Researcher: The target is a Nudix hydrolase domain-containing protein, with this sequence: MIYKSPKLTADCVIFKDGGLVLIKRDKYPFEGSCALPGGFVEYGETVEQACTREVKEETGLDISELELIGVYSEPDRDPRGHTVTVAFLAGSVSGEQKAGDDAREVEVVRDWQDLKLAFDHNKIVDEAWKIFKGKSNGN

The starting design is a 69-residue minibinder: SFEKMYNEHIMKEMFRIAFMLQHKGKLKQSSDLKSIAHDLGLEEVGMSKEEVQAAYEKERELFLAKLAQ

Co-folded model of the target and the binder:
């Protein structure tokens, strides 16, 4: 019997300037919805390296001190096929987000609780917020 | 093949993450491959059962060694 893995992504929750850093998806699935920055893990990199690389590519931001939130592995979470994501909370963020206007828009959204995010990203953000509030004594 | 190398790489990363989560109390404690594979949504990797078991044990030993530092 030969085993194969599902596809693996890394996604990052970044709280910056009192808001949540999101990207607007420009293709299936969830075209037009906001999502956490992230993407597929490539051969030869760790999940943390993939997370940092994808955040830089999609937002222009530099992140560090990643805190592992969890693994989200529901088989149908991604309509494209079985995809598992490892979610991180950025402990530190620097740089200036780069605004886009067509394929990839970066937004810092303060009222993220009112948004329906792509995939299962609302669950991820809810867990990250509990962690973030605990650090900032905001709960 | 590249596909097999890719699947092996991903599997090793998932094992490493699973051990980190177990250590943090964010994943149920488990000492066997079947339980971890289920919790992580692993179906198949491009490896034999023996190769998967050996990779699991190796990553576990690496994690424990880092923890002891």
């Amino acid at each position: 019997m030969i085993y194969k893995s599902p596809k693996l992504t890394a996604d990052c929750v970044i709280f910056k300037d009192g808001g949540l850093v999101l990207i607007k998806r420009d293709k299936y699935p969830f075209e037009g919805s906001c999502a956490l920055p992230g993407g597929f893990v490539e051969y030869g990199e760790t999940v943390e390296q993939a997370c940092t690389r994808e955040v830089k590519e999609e937002t222009g931001l530099d992140i560090s001190e990643l805190e592992l939130i969890g693994v989200y592995s529901e088989p149908d979470r991604d309509p494209r096929g079985h995809t598992v994501t490892v979610a991180f909370l950025a402990g530190s963020v620097s740089g200036e987000q780069k605004a886009g206007d067509d394929a990839r828009e970066v937004e810092v959204v303060r009222d993220w609780q009112d948004l329906k995010l792509a995939f299962d990203h609302n669950k991820i953000v809810d867990e990250a917020w509990k962690i973030f509030k605990g650090k900032s004594n905001g709960n | 093949s590249f596909e097999k190398m890719y699947n092996e790489h991903i599997m090793k990363e998932m094992f490493r993450i699973a051990f980190m989560l177990q250590h943090k109390g964010k994943l149920k404690q488990s000492s066997d491959l079947k339980s971890i594979a289920h919790d992580l949504g692993l179906e198949e990797v491009g490896m034999s059962k023996e190769e998967v078991q050996a990779a699991y044990e190796k990553e576990r030993e690496l994690f424990l060694a880092k923890l002891a530092q």

Where does it sit?

Modeller: Its first helix lies along the target's Val41 to Glu48 stretch and across hydrophobic strand residues, including Leu8, Leu68, Val71, Val84 and Val86. Its other two helices meet the target's N-terminal segment. Every structure and effect we discuss is a computed prediction, not a measurement.

Researcher: In the binder's third helix, Tyr56 has no steady target contact. Does isoleucine in place of Tyr56 leave binding intact?

Modeller: Yes, and predicted binding improves, making this the running best. Isoleucine makes no steady contact either, so contacts don't explain the gain.

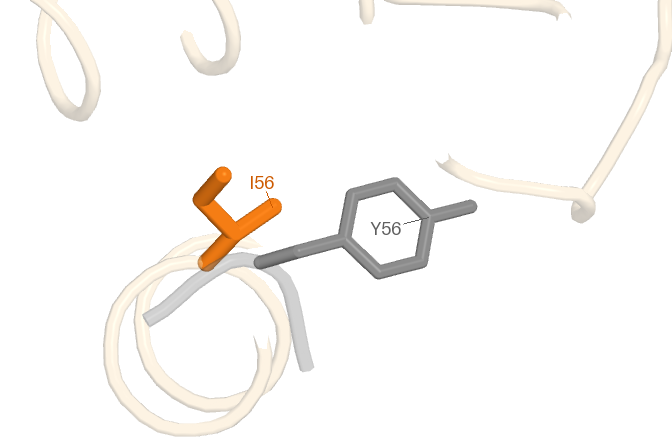
Isoleucine in place of binder Tyr56, with the old side chain gray and the new orange; target residues, blue elsewhere, are too distant to draw. The close-ups each come from a single predicted structure, whose polar contacts are dashed; the text goes by what most predictions agree on, which may be fewer bonds.

Researcher: Binder Glu44, in the second helix, packs against target Tyr3. Does valine in place of Glu44 loosen the hold?

Modeller: Yes, the predicted hold is greatly reduced. Valine has no steady contact, and the binder shifts. A short, beta-branched side chain may suit neither the helix nor the reach to Tyr3.

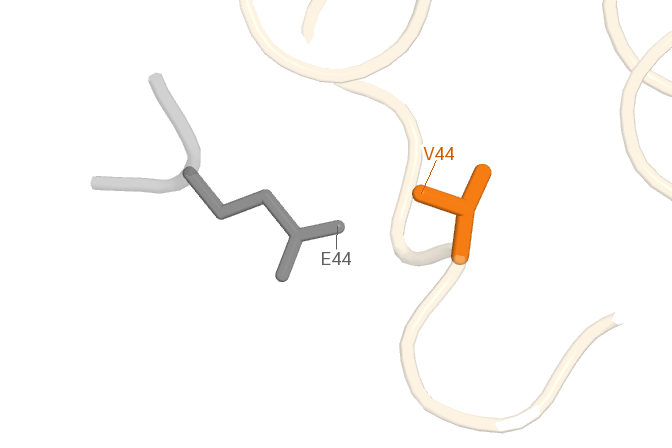
Valine in place of binder Glu44, with the old binder overlaid on the new pose and no target residue near enough to draw.

Researcher: Binder Glu13 lies against target Thr46 and Val47, hydrogen-bonding to Val47's backbone near the like-charged Glu48. Binder Leu42 touches target Pro6, while Leu33 has no steady partner. Should arginine in place of Glu13, serine in place of Leu33 and tryptophan in place of Leu42 enhance or reduce affinity?

Modeller: They are expected to reduce it sharply, and no reliable pose emerges. Arginine might complement Glu48, but it cannot accept a backbone hydrogen bond as glutamate can. Any of the three could be responsible.

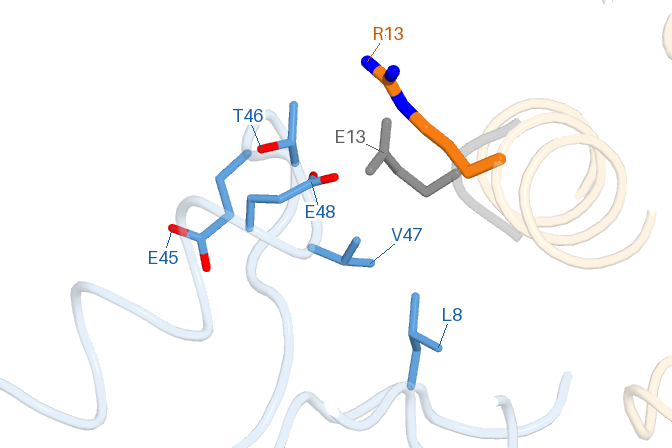
Arginine in place of binder Glu13, with target Leu8 and Glu45 to Glu48.

Researcher: Binder Ile10 rests on target Leu8 and Val41, Glu44 rests on target Tyr3, and Ala37 has no steady contact. Is binding better or worse with glutamate in place of Ile10, lysine in place of Ala37 and glutamine in place of Glu44?

Modeller: Much worse, in the prediction. Glu10 only grazes target Pro6 and Leu8, Gln44 grazes target Lys4, and Lys37 finds no partner. A charge on that hydrophobic patch is a plausible cause, though not isolated.

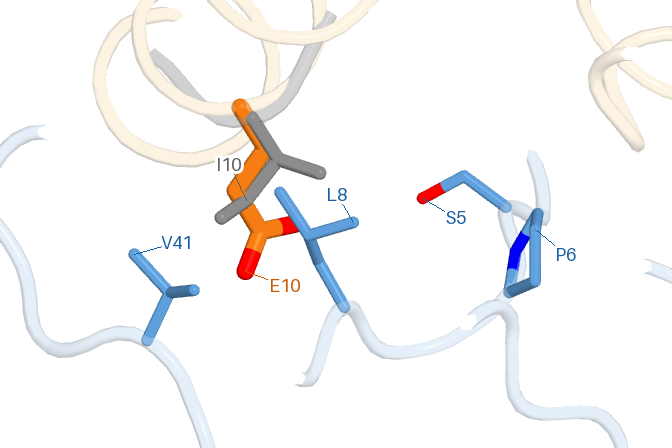
Glutamate in place of binder Ile10, with target Ser5, Pro6, Leu8 and Val41.

Researcher: Binder Met14 nestles against target Pro6, Leu8 and Val84. Does glutamine in place of Met14 enhance binding?

Modeller: No, predicted binding falls steeply, with no dependable pose. Glutamine is similar in length, so the likely problem is burying a polar amide among nonpolar side chains.

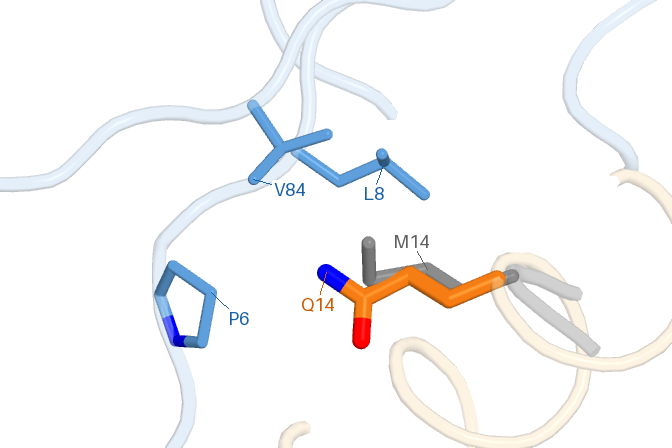
Glutamine in place of binder Met14, with target Pro6, Leu8 and Val84.

Researcher: Binder Glu43 just brushes target Lys4. Rate tyrosine in place of Glu43: helps, hurts or neutral?

Modeller: It hurts predicted binding. The ring only skims target Pro75, perhaps giving up a weak attraction to Lys4 for little packing.

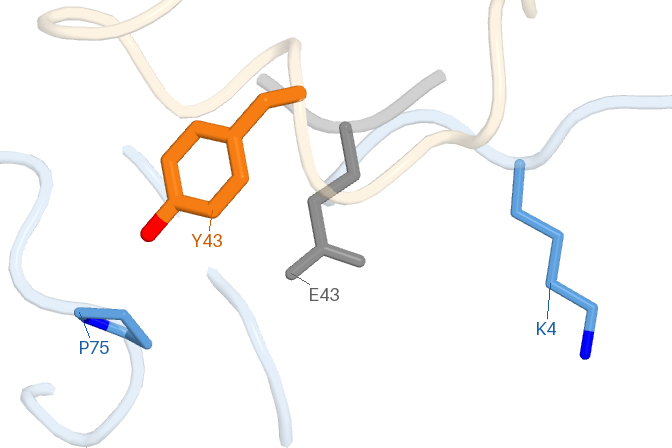
Tyrosine in place of binder Glu43, with target Lys4 and Pro75.

Researcher: Binder Met11 lightly touches target Ser5. Does aspartate in place of Met11 preserve binding?

Modeller: No, it impairs modelled binding. Aspartate hydrogen-bonds to target Tyr3 and Ser5, but binder Asn7 loses its bond to Ser5. The new bonds may not repay the cost of shielding a charge from water.

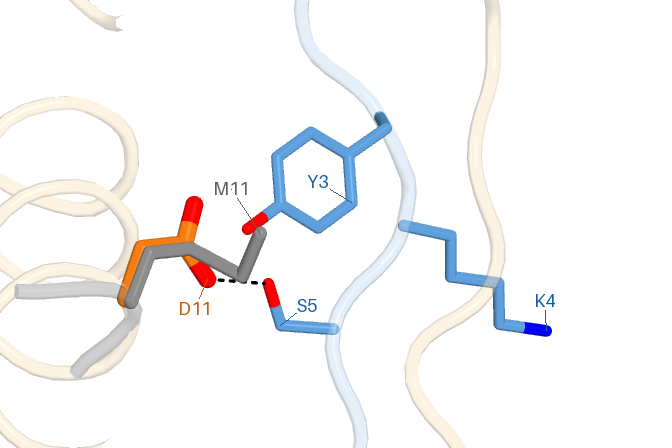
Aspartate in place of binder Met11, with target Tyr3, Lys4 and Ser5.

Researcher: Does lysine in place of that same Met11 weaken the hold?

Modeller: Yes, the computed hold weakens. Lysine makes no steady contact, and Asn7 again loses Ser5. Both charges fare worse, suggesting this position prefers an uncharged side chain.

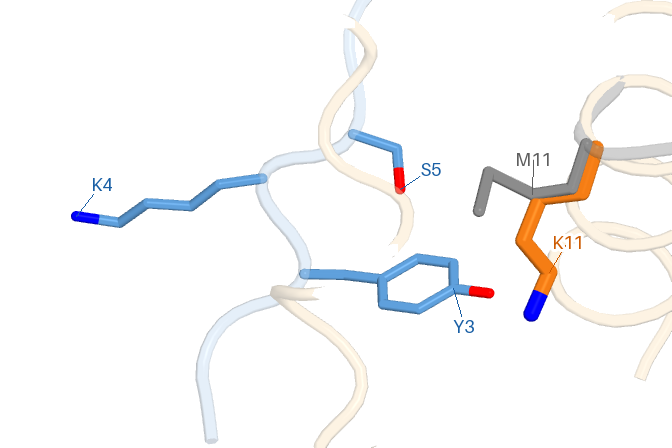
Lysine in place of binder Met11, with target Tyr3, Lys4 and Ser5.

Researcher: Binder Glu50, in the third helix, has no steady partner on the target. Is alanine in place of Glu50 expected to raise or lower affinity?

Modeller: It is expected to raise it, and this mutant, which keeps Ile56, becomes the running best. Alanine also stays off the target. It favors helices, but the contacts offer no explanation.

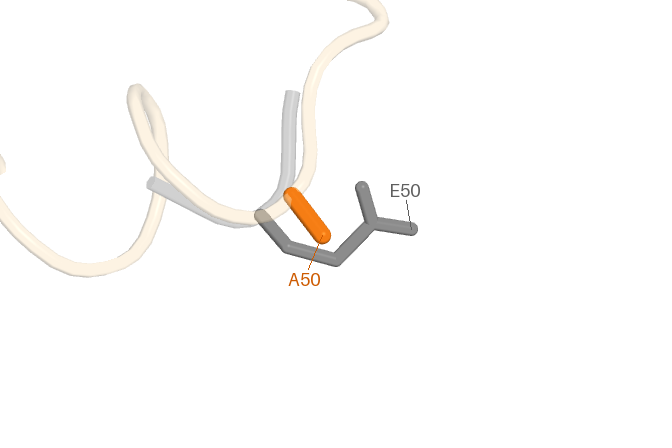
Alanine in place of binder Glu50, with no target residue near enough to draw.

Researcher: Binder Ile10 and Glu13 keep the contacts described earlier, and Lys49 leans on target Tyr3. Would binding be better or worse with glutamine in place of both Ile10 and Glu13, and glutamate in place of Lys49?

Modeller: Far worse, as modelled. Gln10 bonds to target Pro6's backbone and keeps Leu8 but loses Val41. Gln13 retains the backbone bond to target Val47 without packing against it, and Glu49 leaves Tyr3. Lost packing may outweigh relief of the repulsion from target Glu48, though the substitutions can't be separated.

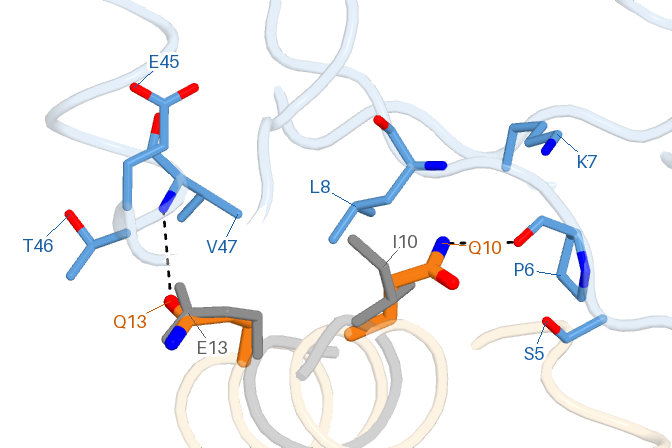
Glutamine in place of binder Ile10 and Glu13, with target Ser5 to Leu8 and Glu45 to Val47.

Researcher: Binder Asn7 now touches target Tyr3 and hydrogen-bonds to its backbone. Does aspartate in place of Asn7 enhance binding?

Modeller: No, predicted binding is about the same, so the running best stands. Aspartate sits against target Lys4 and bonds to Ser5, apparently an even trade.

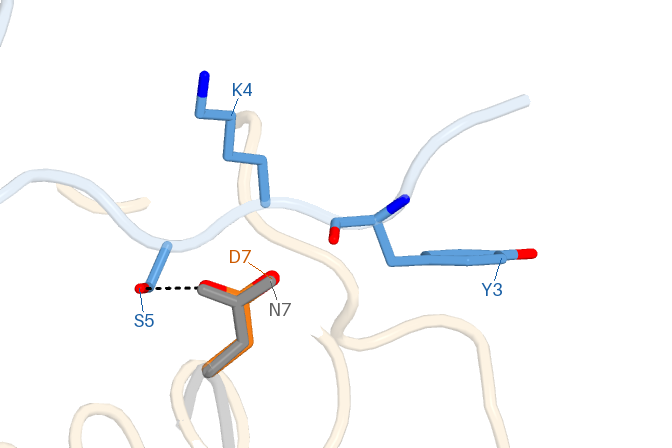
Aspartate in place of binder Asn7, with target Tyr3, Lys4 and Ser5.

Researcher: Binder Lys26, in a loop, grazes target Leu68, Ile69 and Ile131. How do you rate leucine in place of Lys26?

Modeller: It hurts, by the prediction. Leucine merely brushes Leu68 and Ile69, while binder Leu40 loses a backbone bond to target Ser73. The added hydrophobicity seems to buy no real packing.

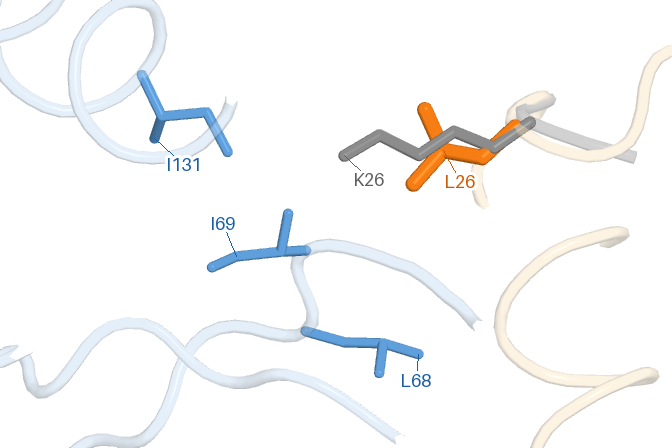
Leucine in place of binder Lys26, with target Leu68, Ile69 and Ile131.

Researcher: Binder Arg16 forms a salt bridge with target Glu48. Does lysine in place of Arg16 leave binding intact?

Modeller: No, predicted binding is badly impaired, although the salt bridge survives. The contacts don't account for so large a drop. Arginine's broader, multiply hydrogen-bonding head may matter beyond its charge.

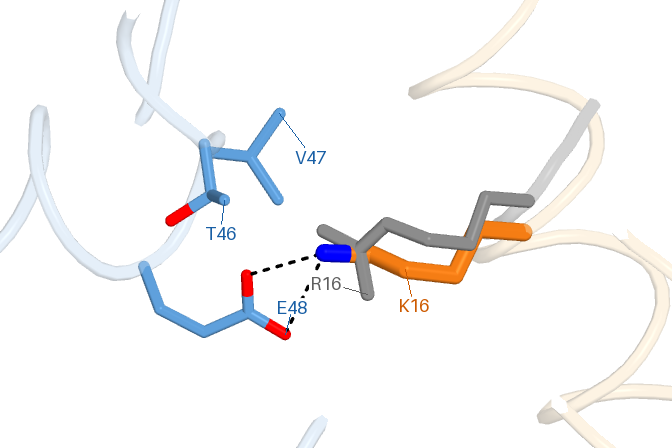
Lysine in place of binder Arg16, with target Thr46, Val47 and Glu48.

Researcher: Back to binder Glu13, against target Thr46 and Val47. Does tryptophan in place of Glu13 reduce the hold?

Modeller: Yes, the predicted hold drops drastically, and no trustworthy pose remains. The bulky ring probably fits poorly and cannot accept the hydrogen bond from Val47's backbone.

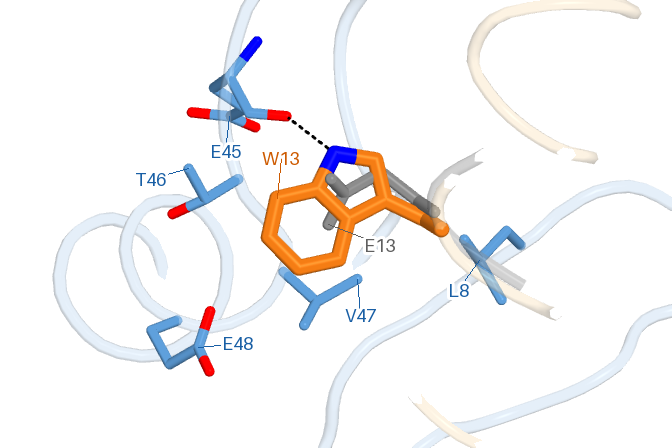
Tryptophan in place of binder Glu13, with target Leu8 and Glu45 to Glu48.

Researcher: In the running best, binder Lys34, Glu44 and Ser48 all lack steady target contacts. What is expected of affinity with methionine in place of Lys34, phenylalanine in place of Glu44 and threonine in place of Ser48?

Modeller: It is expected to be greatly enhanced, and all three join the running best. Phe44 packs along target Tyr3, Lys4, Ser5 and Pro6, while Met34 and Thr48 stay off the target. The pose shifts, bringing binder Lys24 onto target Leu68 and letting binder Gln29 bond to target Val71's backbone. The ring may anchor the N-terminal segment, but no mutant tests it alone.

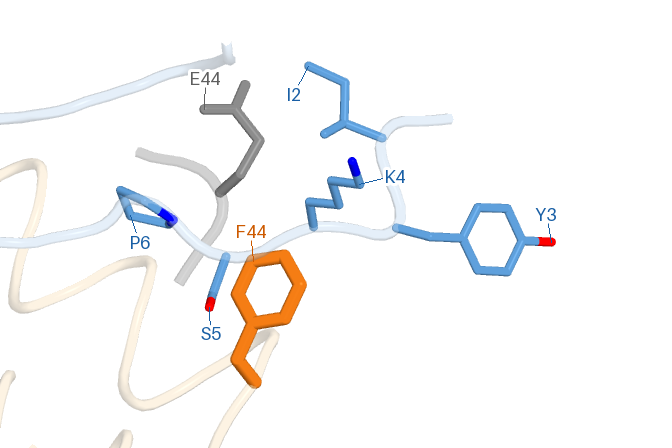
Phenylalanine in place of binder Glu44, with target Ile2 to Pro6 and the old binder overlaid on the new pose.

Researcher: Binder Arg16 pairs with target Glu48, Leu21 covers target Leu68, Gly70 and Val71, and Lys24 touches Leu68. Is binding better or worse with glutamine in place of Arg16, tryptophan in place of Leu21 and tyrosine in place of Lys24?

Modeller: Much worse, the prediction says, with no credible pose. Glutamine cannot form the salt bridge, and two large rings may crowd the strand. Their shares are unknown.

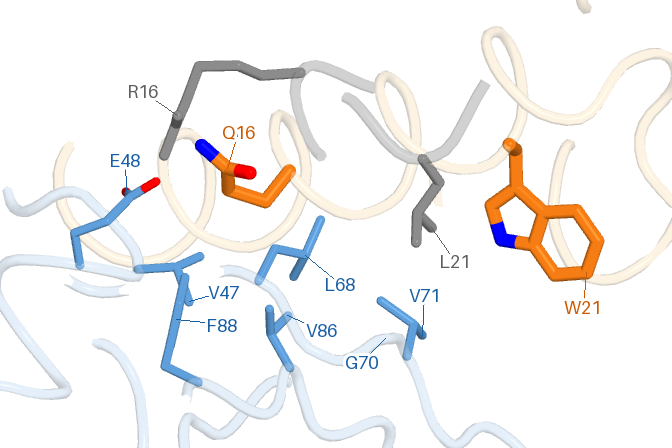
Glutamine in place of binder Arg16 and tryptophan in place of Leu21, overlaid on the earlier pose, with target residues including Glu48, Leu68 and Val71.

Researcher: Binder Lys24 touches target Leu68, Leu33 now meets target Val71, and Phe44 spans target Tyr3 to Pro6. Do glutamate in place of Lys24, lysine in place of Leu33 and tyrosine in place of Phe44 enhance binding?

Modeller: No, they greatly reduce predicted binding. The pose moves, Glu24 only skims Leu68, Lys33 leaves Val71, and Tyr44 keeps only Tyr3. Packing thins at all three positions, so the tyrosine's hydroxyl can't be singled out.

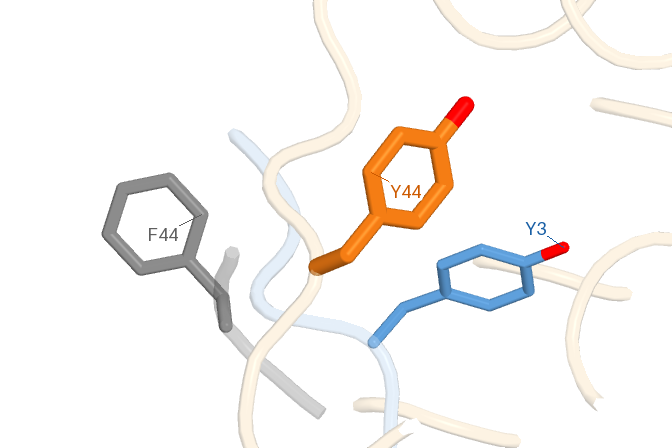
Tyrosine in place of binder Phe44, with target Tyr3 and the old binder overlaid on the new pose.

Researcher: Which design is best overall?

Modeller: The one carrying Met34, Phe44, Thr48, Ala50 and Ile56. It is predicted to bind far better than the start, with a confidently modelled interface: SFEKMYNEHIMKEMFRIAFMLQHKGKLKQSSDLMSIAHDLGLEFVGMTKAEVQAAIEKERELFLAKLAQ

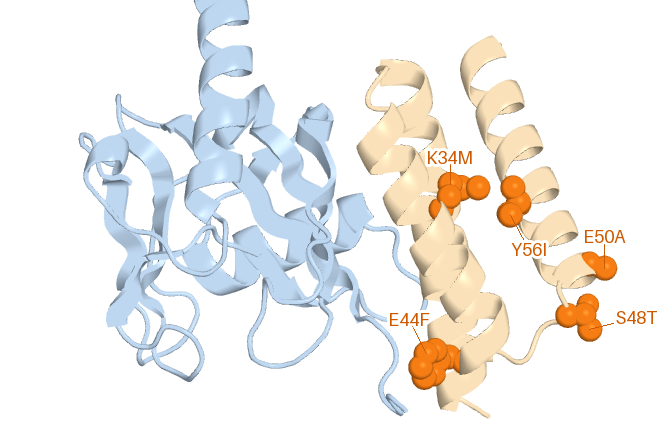
The final complex, target pale blue and binder pale orange, with side chains that differ from the start as orange spheres.

Researcher: What does this target want from a binder?

Modeller: The predictions favor a first helix with nonpolar Ile10 and Met14 against target Leu8, Val41 and Val84, flanked by Glu13 bonding to target Val47's backbone and Arg16 pairing with target Glu48. Binder Phe2, Met5, Tyr6 and His9 surround target Tyr43, and Ile17, Met20 and Leu21 cover more hydrophobic surface, though none of these is tested alone. In the second helix, the favored design has Leu33 on target Val71 and Phe44 along target Tyr3 to Pro6, both supported only by combined substitutions.

On the binder, the predictions argue against glutamine at 14, tryptophan at 13, lysine at 16, valine at 44, either charge at 11, tyrosine at 43 and leucine at 26, and less directly against polar residues at 10. Position 7 tolerates aspartate, while positions 50 and 56 favor alanine and isoleucine without steadily touching the target.